# Fitting a nanobody to a helix-turn-helix domain protein

The target, an HTH domain protein from the Terrabacteria group, presents a site where nonpolar side chains lie among acidic and basic ones, spread over helices and loops. A binder must cover the nonpolar surface without stranding the neighbouring charges away from water or a partner.

Target sequence: MNVGLNKTEKKVIELLIENPSMTSIELSEKIGVTKRTIERAFKSLQEKEMIERIGSKRDVNWIVAR

Starting nanobody (VHH): QVQLVESGGGLVQAGGSLRLSCAVSGRTDSIRVAGWFRQAPGKEREFVAGIIWIAEFTYVADSAKGRFTISRDNAKNSVYLQMDSLKPEDTALYYCAAGTRRAFTNMLSPEAYDYWGQGTQVTVSS

Predicted complex (target, then binder):
């Protein structure tokens, strides 16, 4: 069964593929949406098992392979 | 376990088009990511395009962006690479790959893929 991705989620994944360390603030500025919208997209993508937090406490590394 | 078989390669003039197919068999419900890589003589294997299976999310390398499109057909258990506006520098052996395990690297890395096809040759004449 497919998981649907909205436009913001797709852009977030694309940017994380290119730079896995991008923060919510950097993503919000790049995509042109609020930080809260990015944070909701992160939560949704994590629930869909599309991204996963790994790495150090200060960096967020995302695995975009599911 | 998964088996991958590529087809659709051949000789084509610059500016032409080809469509590569990758037939996927075996434990197809275990696929998490599929991709196309290519290797030209004397070069390392490089990422061309990939698709995150469950979300049908696609990503194409900069060198092919706007010219190549990856897609899949769940009914046929197949992955496709549509190649338009072909250039001589696209000449390479093209490999289909699939990842079935959780990876700590993204789809651009060959390490994300644990099954590989035999490759299909694409040759673009000038």
């Amino acid at each position: 069964m497919n998981v649907g991705l909205n436009k913001t989620e797709k852009k977030v994944i694309e940017l994380l593929i290119e730079n896995p360390s991008m923060t919510s603030i950097e993503l919000s500025e790049k995509i042109g949406v609020t930080k809260r919208t990015i944070e909701r997209a992160f939560k949704s993508l994590q629930e869909k098992e599309m991204i996963e937090r790994i790495g150090s406490k200060r960096d967020v590394n995302w695995i975009v392979a599911r | 376990q998964v088996q991958l078989v590529e087809s659709g390669g051949g000789l084509v003039q610059a500016g032409g088009s080809l469509r590569l197919s990758c037939a996927v068999s075996g434990r197809t419900d275990s696929i998490r990511v599929a991709g196309w890589f290519r290797q030209a003589p004397g070069k390392e294997r490089e990422f061309v395009a990939g698709i995150i299976w469950i979300a049908e999310f696609t990503y194409v390398a900069d060198s092919a962006k706007g010219r190549f499109t990856i897609s899949r057909d769940n009914a046929k258990n197949s992955v496709y690479l549509q190649m338009d506006s072909l250039k001589p520098e696209d000449t390479a052996l093209y490999y289909c790959a699939a990842g079935t395990r959780r990876a700590f690297t993204n789809m651009l890395s060959p390490e994300a893929y644990d099954y590989w096809g035999q490759g299909t040759q694409v040759t673009v004449s000038s």

Numbering runs sequentially along each chain rather than by an antibody scheme. All structures and binding effects described here are computed, not measured. Each trial edits the baseline, the best design so far, and is compared with it.

## Trial 1: Y59->M + R102->H

Y59->M + R102->H is expected to reduce affinity sharply. In CDR2, Y59 lies against target E14, I17 and E18 and hydrogen-bonds to E18, while R102 in CDR3 forms a salt bridge with target E52. Methionine lacks the hydroxyl and histidine is mostly neutral, so both polar links are probably lost. No reliable pose emerges.

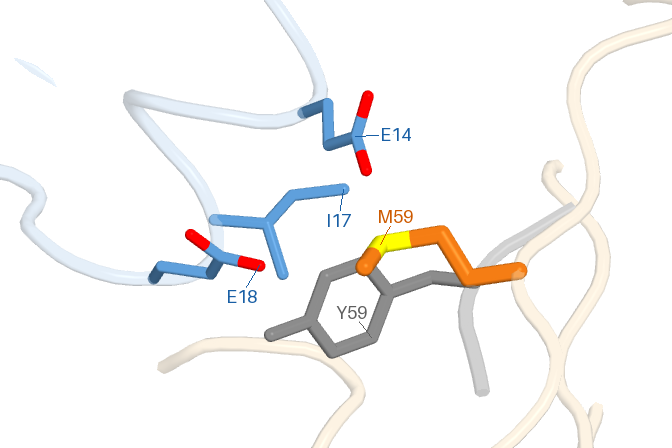
Y59->M near target E14, I17 and E18, with the old side chain gray, the new one orange and target residues blue. Only one of the repeated predictions is pictured each time, with dashes for its possible hydrogen bonds; the description keeps to bonds found in a majority of the models.

## Trial 2: R32->Q + A55->L

Predicted affinity is much lower with R32->Q + A55->L, and the binder's placement is uncertain. R32 in CDR1 touches target R66, so glutamine should relieve a meeting of like charges. A55 in CDR2, however, sits against target L5 and M50, where leucine may be too large.

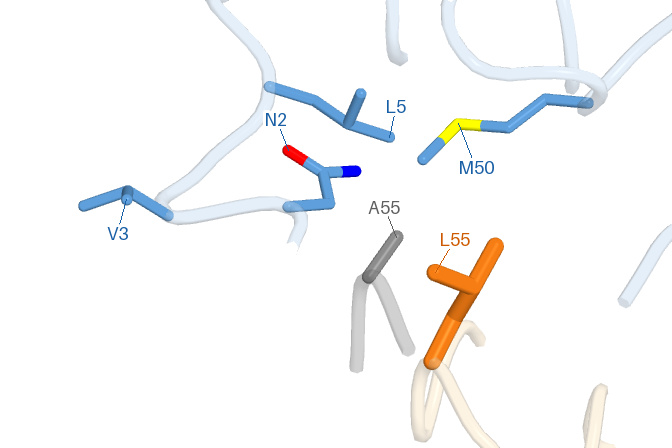
A55->L beside target V3, L5 and M50.

## Trial 3: F57->S + F104->S

F57->S + F104->S is predicted to be very harmful. F57 in CDR2 spans target L5, K10, I13, E14 and I17, and F104 in CDR3 covers target I54 and I63. Small, polar serines can replace neither nonpolar surface, which plausibly explains the lack of a dependable pose.

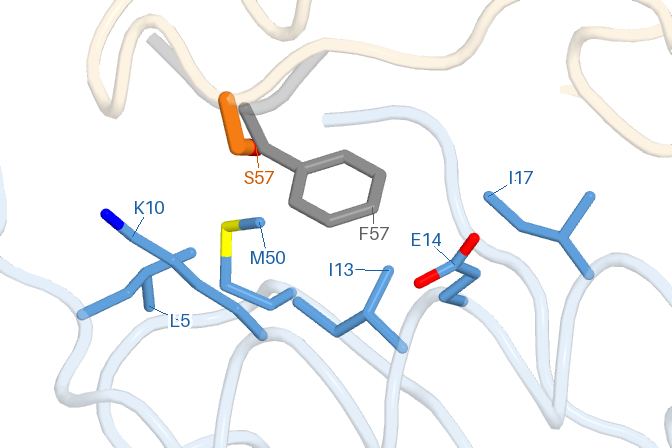
F57->S, laid onto the baseline pose, with target L5, K10, I13, E14 and I17.

## Trial 4: I52->E + Y59->K

With I52->E + Y59->K, the nanobody is expected to be a far weaker binder and has no convincing placement. The binder's I52, in CDR2, rests on target M50 and V64, poor surroundings for a carboxylate. Lysine might pair with target E14 or E18, but it gives up the ring that covers I17.

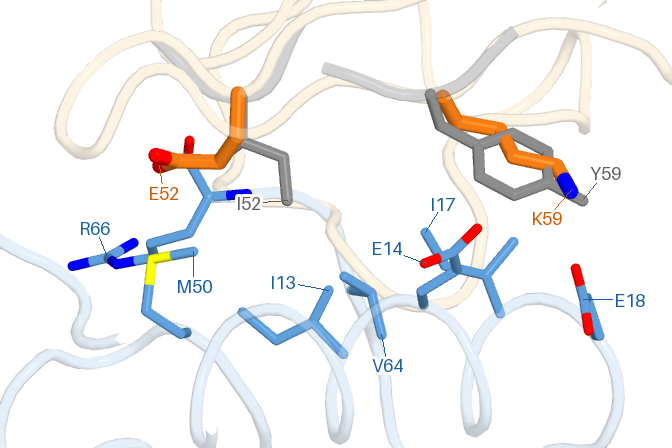
I52->E + Y59->K, laid onto the baseline pose, near target E14, I17, E18, M50 and V64.

## Trial 5: I54->L + Y59->N

I54->L + Y59->N gives much lower predicted affinity and no trustworthy pose. The binder's I54, in CDR2, touches target V3 and makes a backbone hydrogen bond with it, which leucine could in principle retain. Asparagine probably lacks the reach and surface that Y59 offers target I17 and E18.

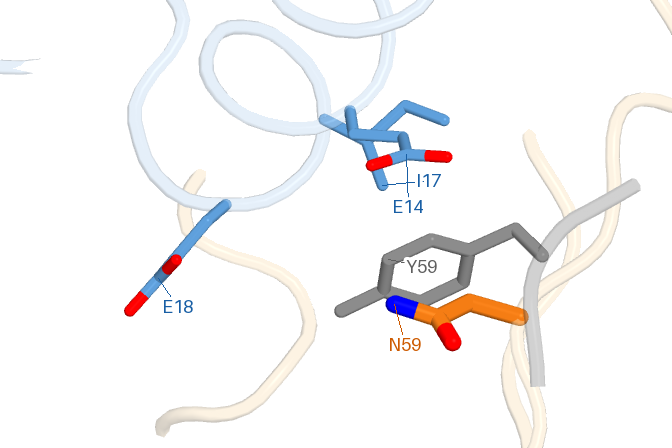
Y59->N facing target E14, I17 and E18.

## Trial 6: A55->V + F57->V

A55->V + F57->V is expected to reduce affinity. V55 adds target V3 to its contacts with L5 and M50, but V57 keeps only I13 from the broad patch under the phenyl ring. The pose shifts, and the backbone bond from binder I54 to target V3 disappears. Nonpolar character alone seems insufficient when the shape changes.

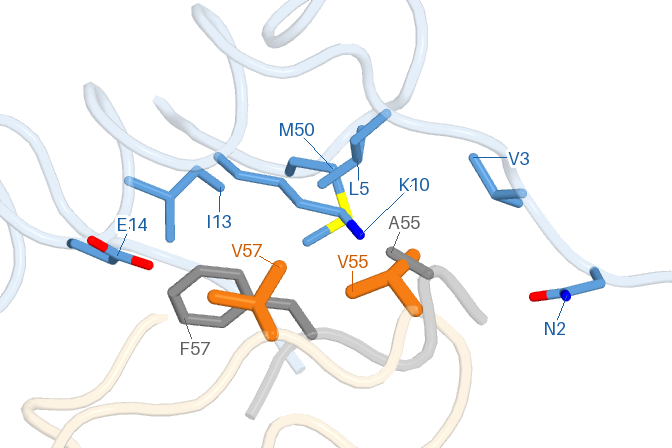
A55->V + F57->V among target V3, L5, K10, I13, E14 and M50.

## Trial 7: I54->L + F57->A

I54->L + F57->A is predicted to be severely harmful, leaving the complex unresolved. Alanine removes the ring that bridges target L5 and the I13 helix, a likely cause. Leucine also alters the branching next to target V3, and its share is unknown.

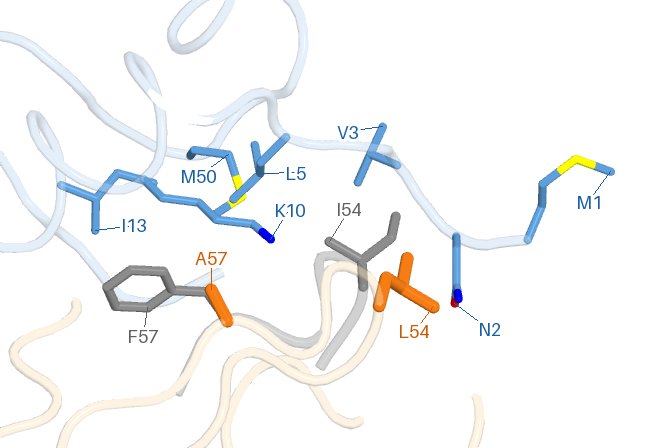
I54->L + F57->A, laid onto the baseline pose, near target V3, L5, K10 and I13.

## Trial 8: A55->R + R102->D

Predicted affinity falls steeply with A55->R + R102->D, and no pose is well supported. Arginine brings bulk and charge to the small nonpolar contact with target L5 and M50. Aspartate would repel target E52, the former salt-bridge partner of R102, even though it removes the like charge near target R66.

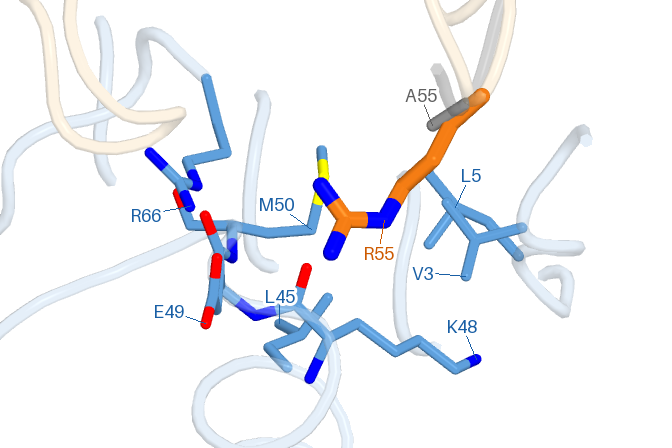
A55->R, laid onto the baseline pose, near target L5, E49, M50 and R66.

## Trial 9: F57->R + A103->W

F57->R + A103->W is expected to make a much weaker binder, with no settled orientation. Arginine replaces the ring on target L5, I13 and I17 and brings positive charge near K10. A103 in CDR3 has no consistent target contact, so existing contacts say little about the tryptophan.

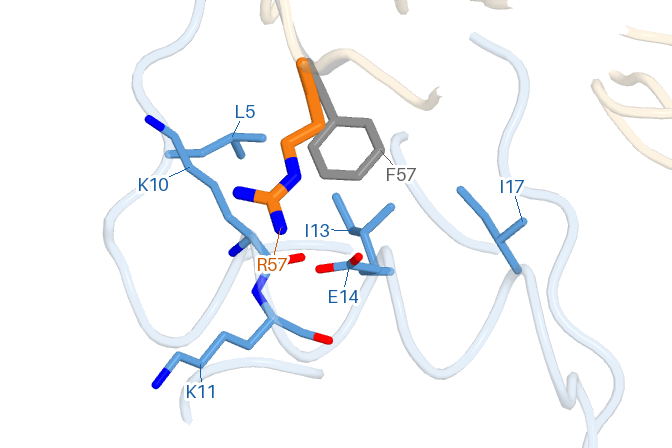
F57->R, laid onto the baseline pose, beside target L5, K10, I13, E14 and I17.

## Trial 10: F104->W + L108->F

F104->W + L108->F is expected to reduce affinity greatly. Both edits enlarge nonpolar CDR3 residues, F104 on target I54 and I63, and L108 on target I17. The bigger rings may not fit, although without a credible pose this remains conjecture.

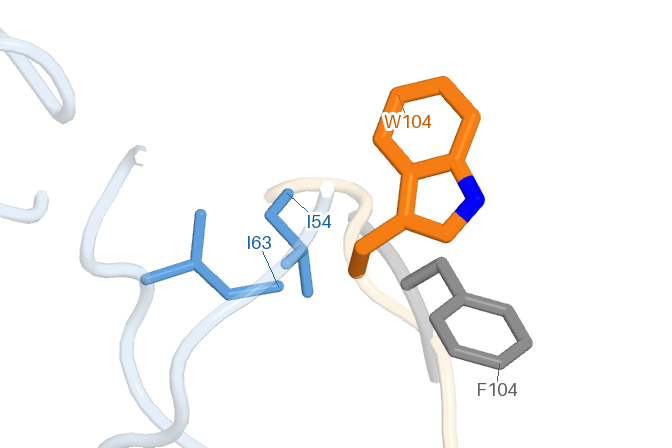
F104->W next to target I54 and I63.

## Trial 11: E56->D + T105->V

E56->D + T105->V is predicted to be helpful and becomes the baseline. In CDR2, D56 only grazes target N2, as E56 did. In CDR3, V105 keeps threonine's light contact with target I63 and A65 and also brushes V64. A methyl in place of a hydroxyl should suit these nonpolar neighbours, but such faint contacts do not clearly explain the gain.

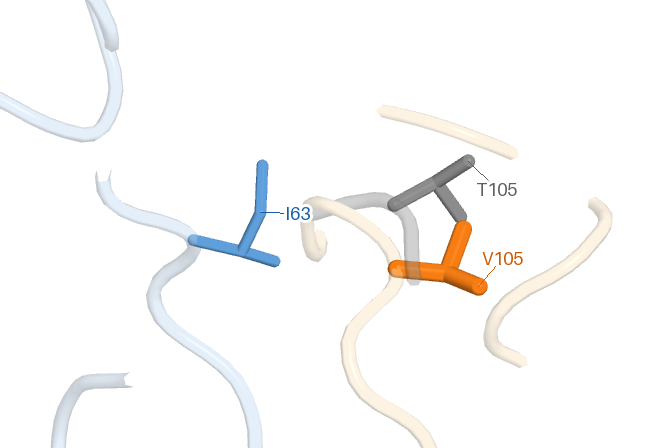
T105->V beside target I63.

## Trial 12: Y59->K + A103->L

Predicted affinity is far lower for Y59->K + A103->L, which cannot be placed reliably. Lysine again removes the tyrosine's packing and hydrogen bond at target E18, and a complementary charge apparently does not compensate. A103 now skims target A65 and R66, where leucine may lack room.

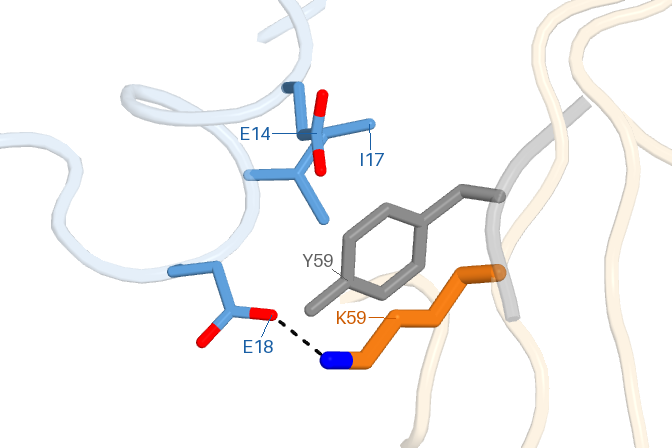
Y59->K opposite target E14, I17 and E18.

## Trial 13: I52->E + L108->Y

I52->E + L108->Y is predicted to be highly harmful and yields no dependable complex. Glutamate puts a charge where isoleucine meets target M50, and tyrosine puts a rigid ring where leucine meets target I17. Either could disturb the packing.

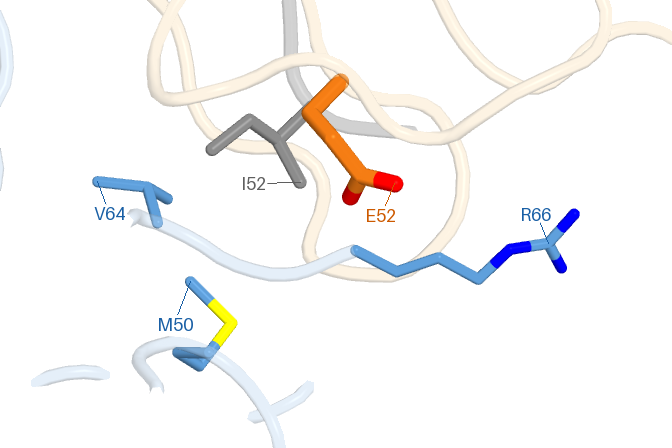
I52->E near target M50, V64 and R66.

## Trial 14: R102->E + N106->S

R102->E + N106->S is expected to give a weaker binder. In this baseline R102 lies against target E49 and forms a salt bridge with it, whereas E102 merely grazes target R66. In CDR3, S106 loses the asparagine's hydrogen bond to the target I17 backbone. Binder A55 also leaves target L5. Relieving the like charge near R66 seems not to repay these losses.

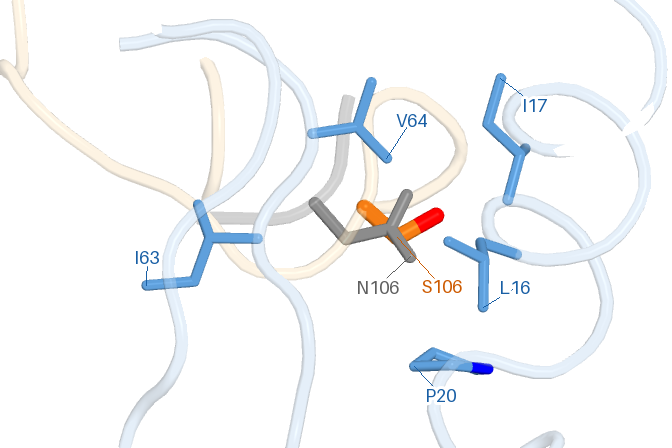
N106->S near target L16, I17 and I63.

## Trial 15: Y59->R + L108->M

Y59->R + L108->M gives much lower predicted affinity and an uncertain pose. Methionine is a fairly conservative replacement against target I17, so suspicion falls on position 59. Like lysine, arginine matches the charge of target E14 and E18 but not the tyrosine's shape.

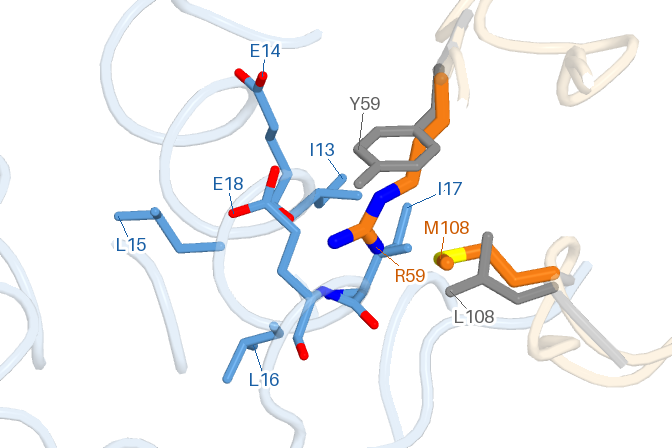
Y59->R + L108->M, laid onto the baseline pose, along target E14, I17 and E18.

## Trial 16: I54->N + L108->R

I54->N + L108->R is expected to enhance affinity, and both edits are carried forward. N54 gives up packing on target V3 but keeps the backbone bond. R108 still lies on target I17 and now hydrogen-bonds to its backbone, a dual role that suits a long chain with a polar tip.

Elsewhere, binder D56 gains a backbone bond with target V3 and a hydrogen bond to target K10. Binder R32 leaves target R66, and binder D62 leaves the like-charged target E18, while binder K65 loses a salt bridge with target E14. The gain cannot be assigned to either edit alone.

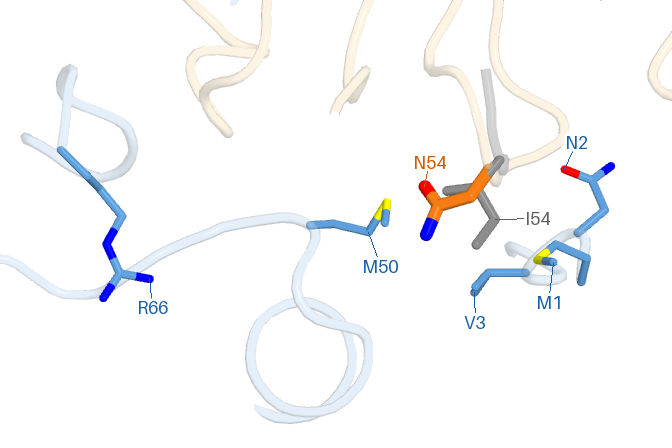
I54->N beside target M1, N2 and V3.

## Trial 17: Y59->D + R101->G

Y59->D + R101->G is predicted to be strongly harmful, and no clear pose remains. Aspartate removes the ring and places negative charge beside target E14 and E18. R101 only brushes target A65 and R66, but glycine could also loosen CDR3.

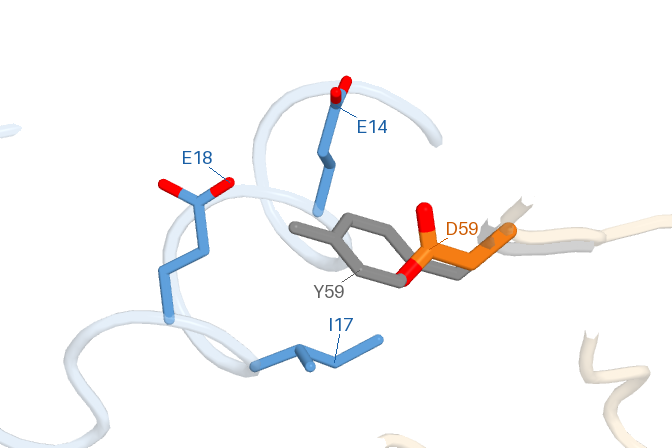
Y59->D facing target E14, I17 and E18.

## Trial 18: F104->I + N106->A

Predicted affinity is higher with F104->I + N106->A, which becomes the baseline. F104 now rests on target M50, and isoleucine keeps that contact with less bulk. N106 has ceased to make a consistent contact, whereas A106 settles against target A65.

Binder R32 gains a salt bridge with target E49, and binder R101 a hydrogen bond to the target R66 backbone. Binder A55 loses target M50, and D56 its backbone bond with target V3. The smaller residues may together let CDR3 seat more closely.

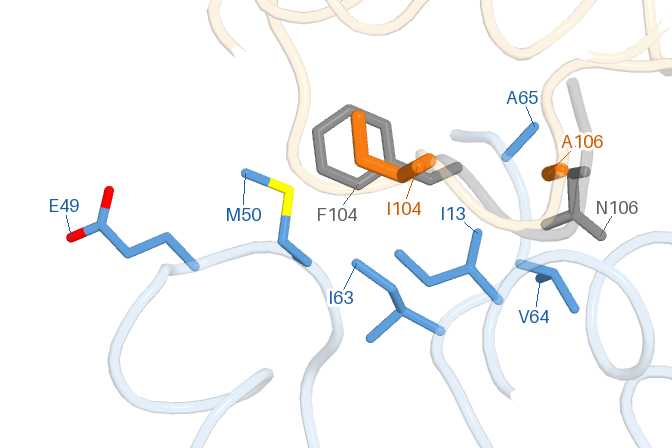
F104->I + N106->A near target M50, V64 and A65.

## Trial 19: D56->S + A103->I

D56->S + A103->I is expected to reduce affinity markedly, so the baseline stands. D56 holds target K10 through a salt bridge and a backbone hydrogen bond, while S56 only skims target V3. A103 packs against target A65, but I103 just brushes I63. Binder R32 and R102 lose their salt bridges with target E49, and R101 its bond to target R66. A new bridge from R102 to target E52 appears insufficient to compensate.

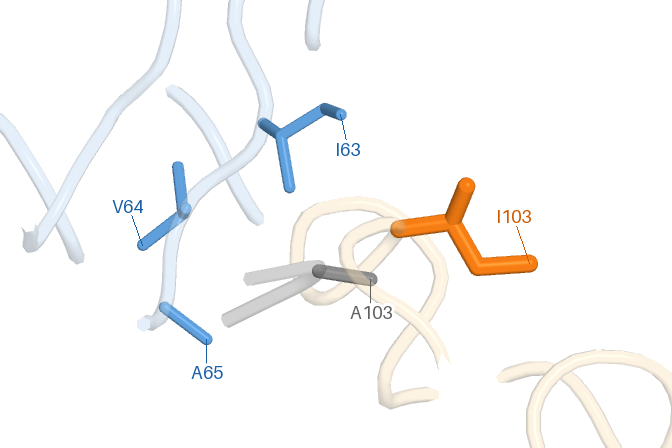
A103->I near target I63, V64 and A65.

## The resulting design

The overall best design, from trial 18, carries I54->N + E56->D + F104->I + T105->V + N106->A + L108->R. Its predicted affinity is far higher than that of the start, although its modelled interface is only moderately certain.

Final sequence: QVQLVESGGGLVQAGGSLRLSCAVSGRTDSIRVAGWFRQAPGKEREFVAGIIWNADFTYVADSAKGRFTISRDNAKNSVYLQMDSLKPEDTALYYCAAGTRRAIVAMRSPEAYDYWGQGTQVTVSS

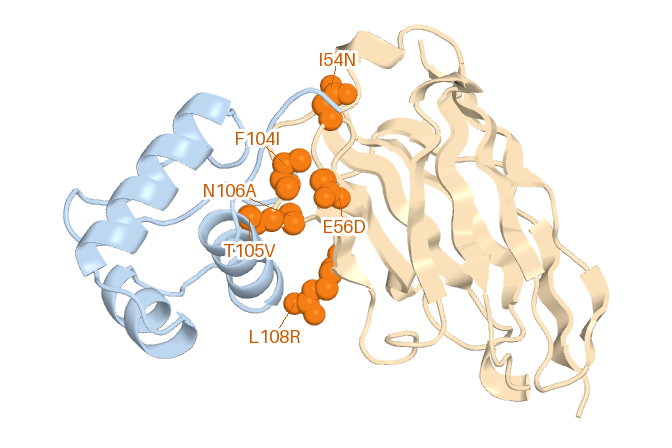
The final complex, with the target pale blue, the binder pale orange and side chains that differ from the start as orange spheres.

## What this target asks of a binder

Because every trial pairs edits, preferences at single positions are inferences. The predictions favor an aromatic CDR2 face, with F57 across target K10, I13, E14 and I17, and Y59 covering I17 while bonding to E18. Binder I52 and I104 supply aliphatic contacts to target M50, as V105 and M107 do to target I17. Alanines suit position 55, against target L5, and positions 103 and 106, against target A65.

Around this core, the predictions favor an acid at binder 56 for target K10, and arginines at 32 and 102 for target E49. Target backbone provides further anchors: V3 for binder N54, R66 for R101, and I17 and E18 for R108.

They disfavor replacing F57 or Y59, even with a complementary charge, and disfavor acids at binder 52 or 102, added bulk at 55 or 103, and aromatic rings at 108.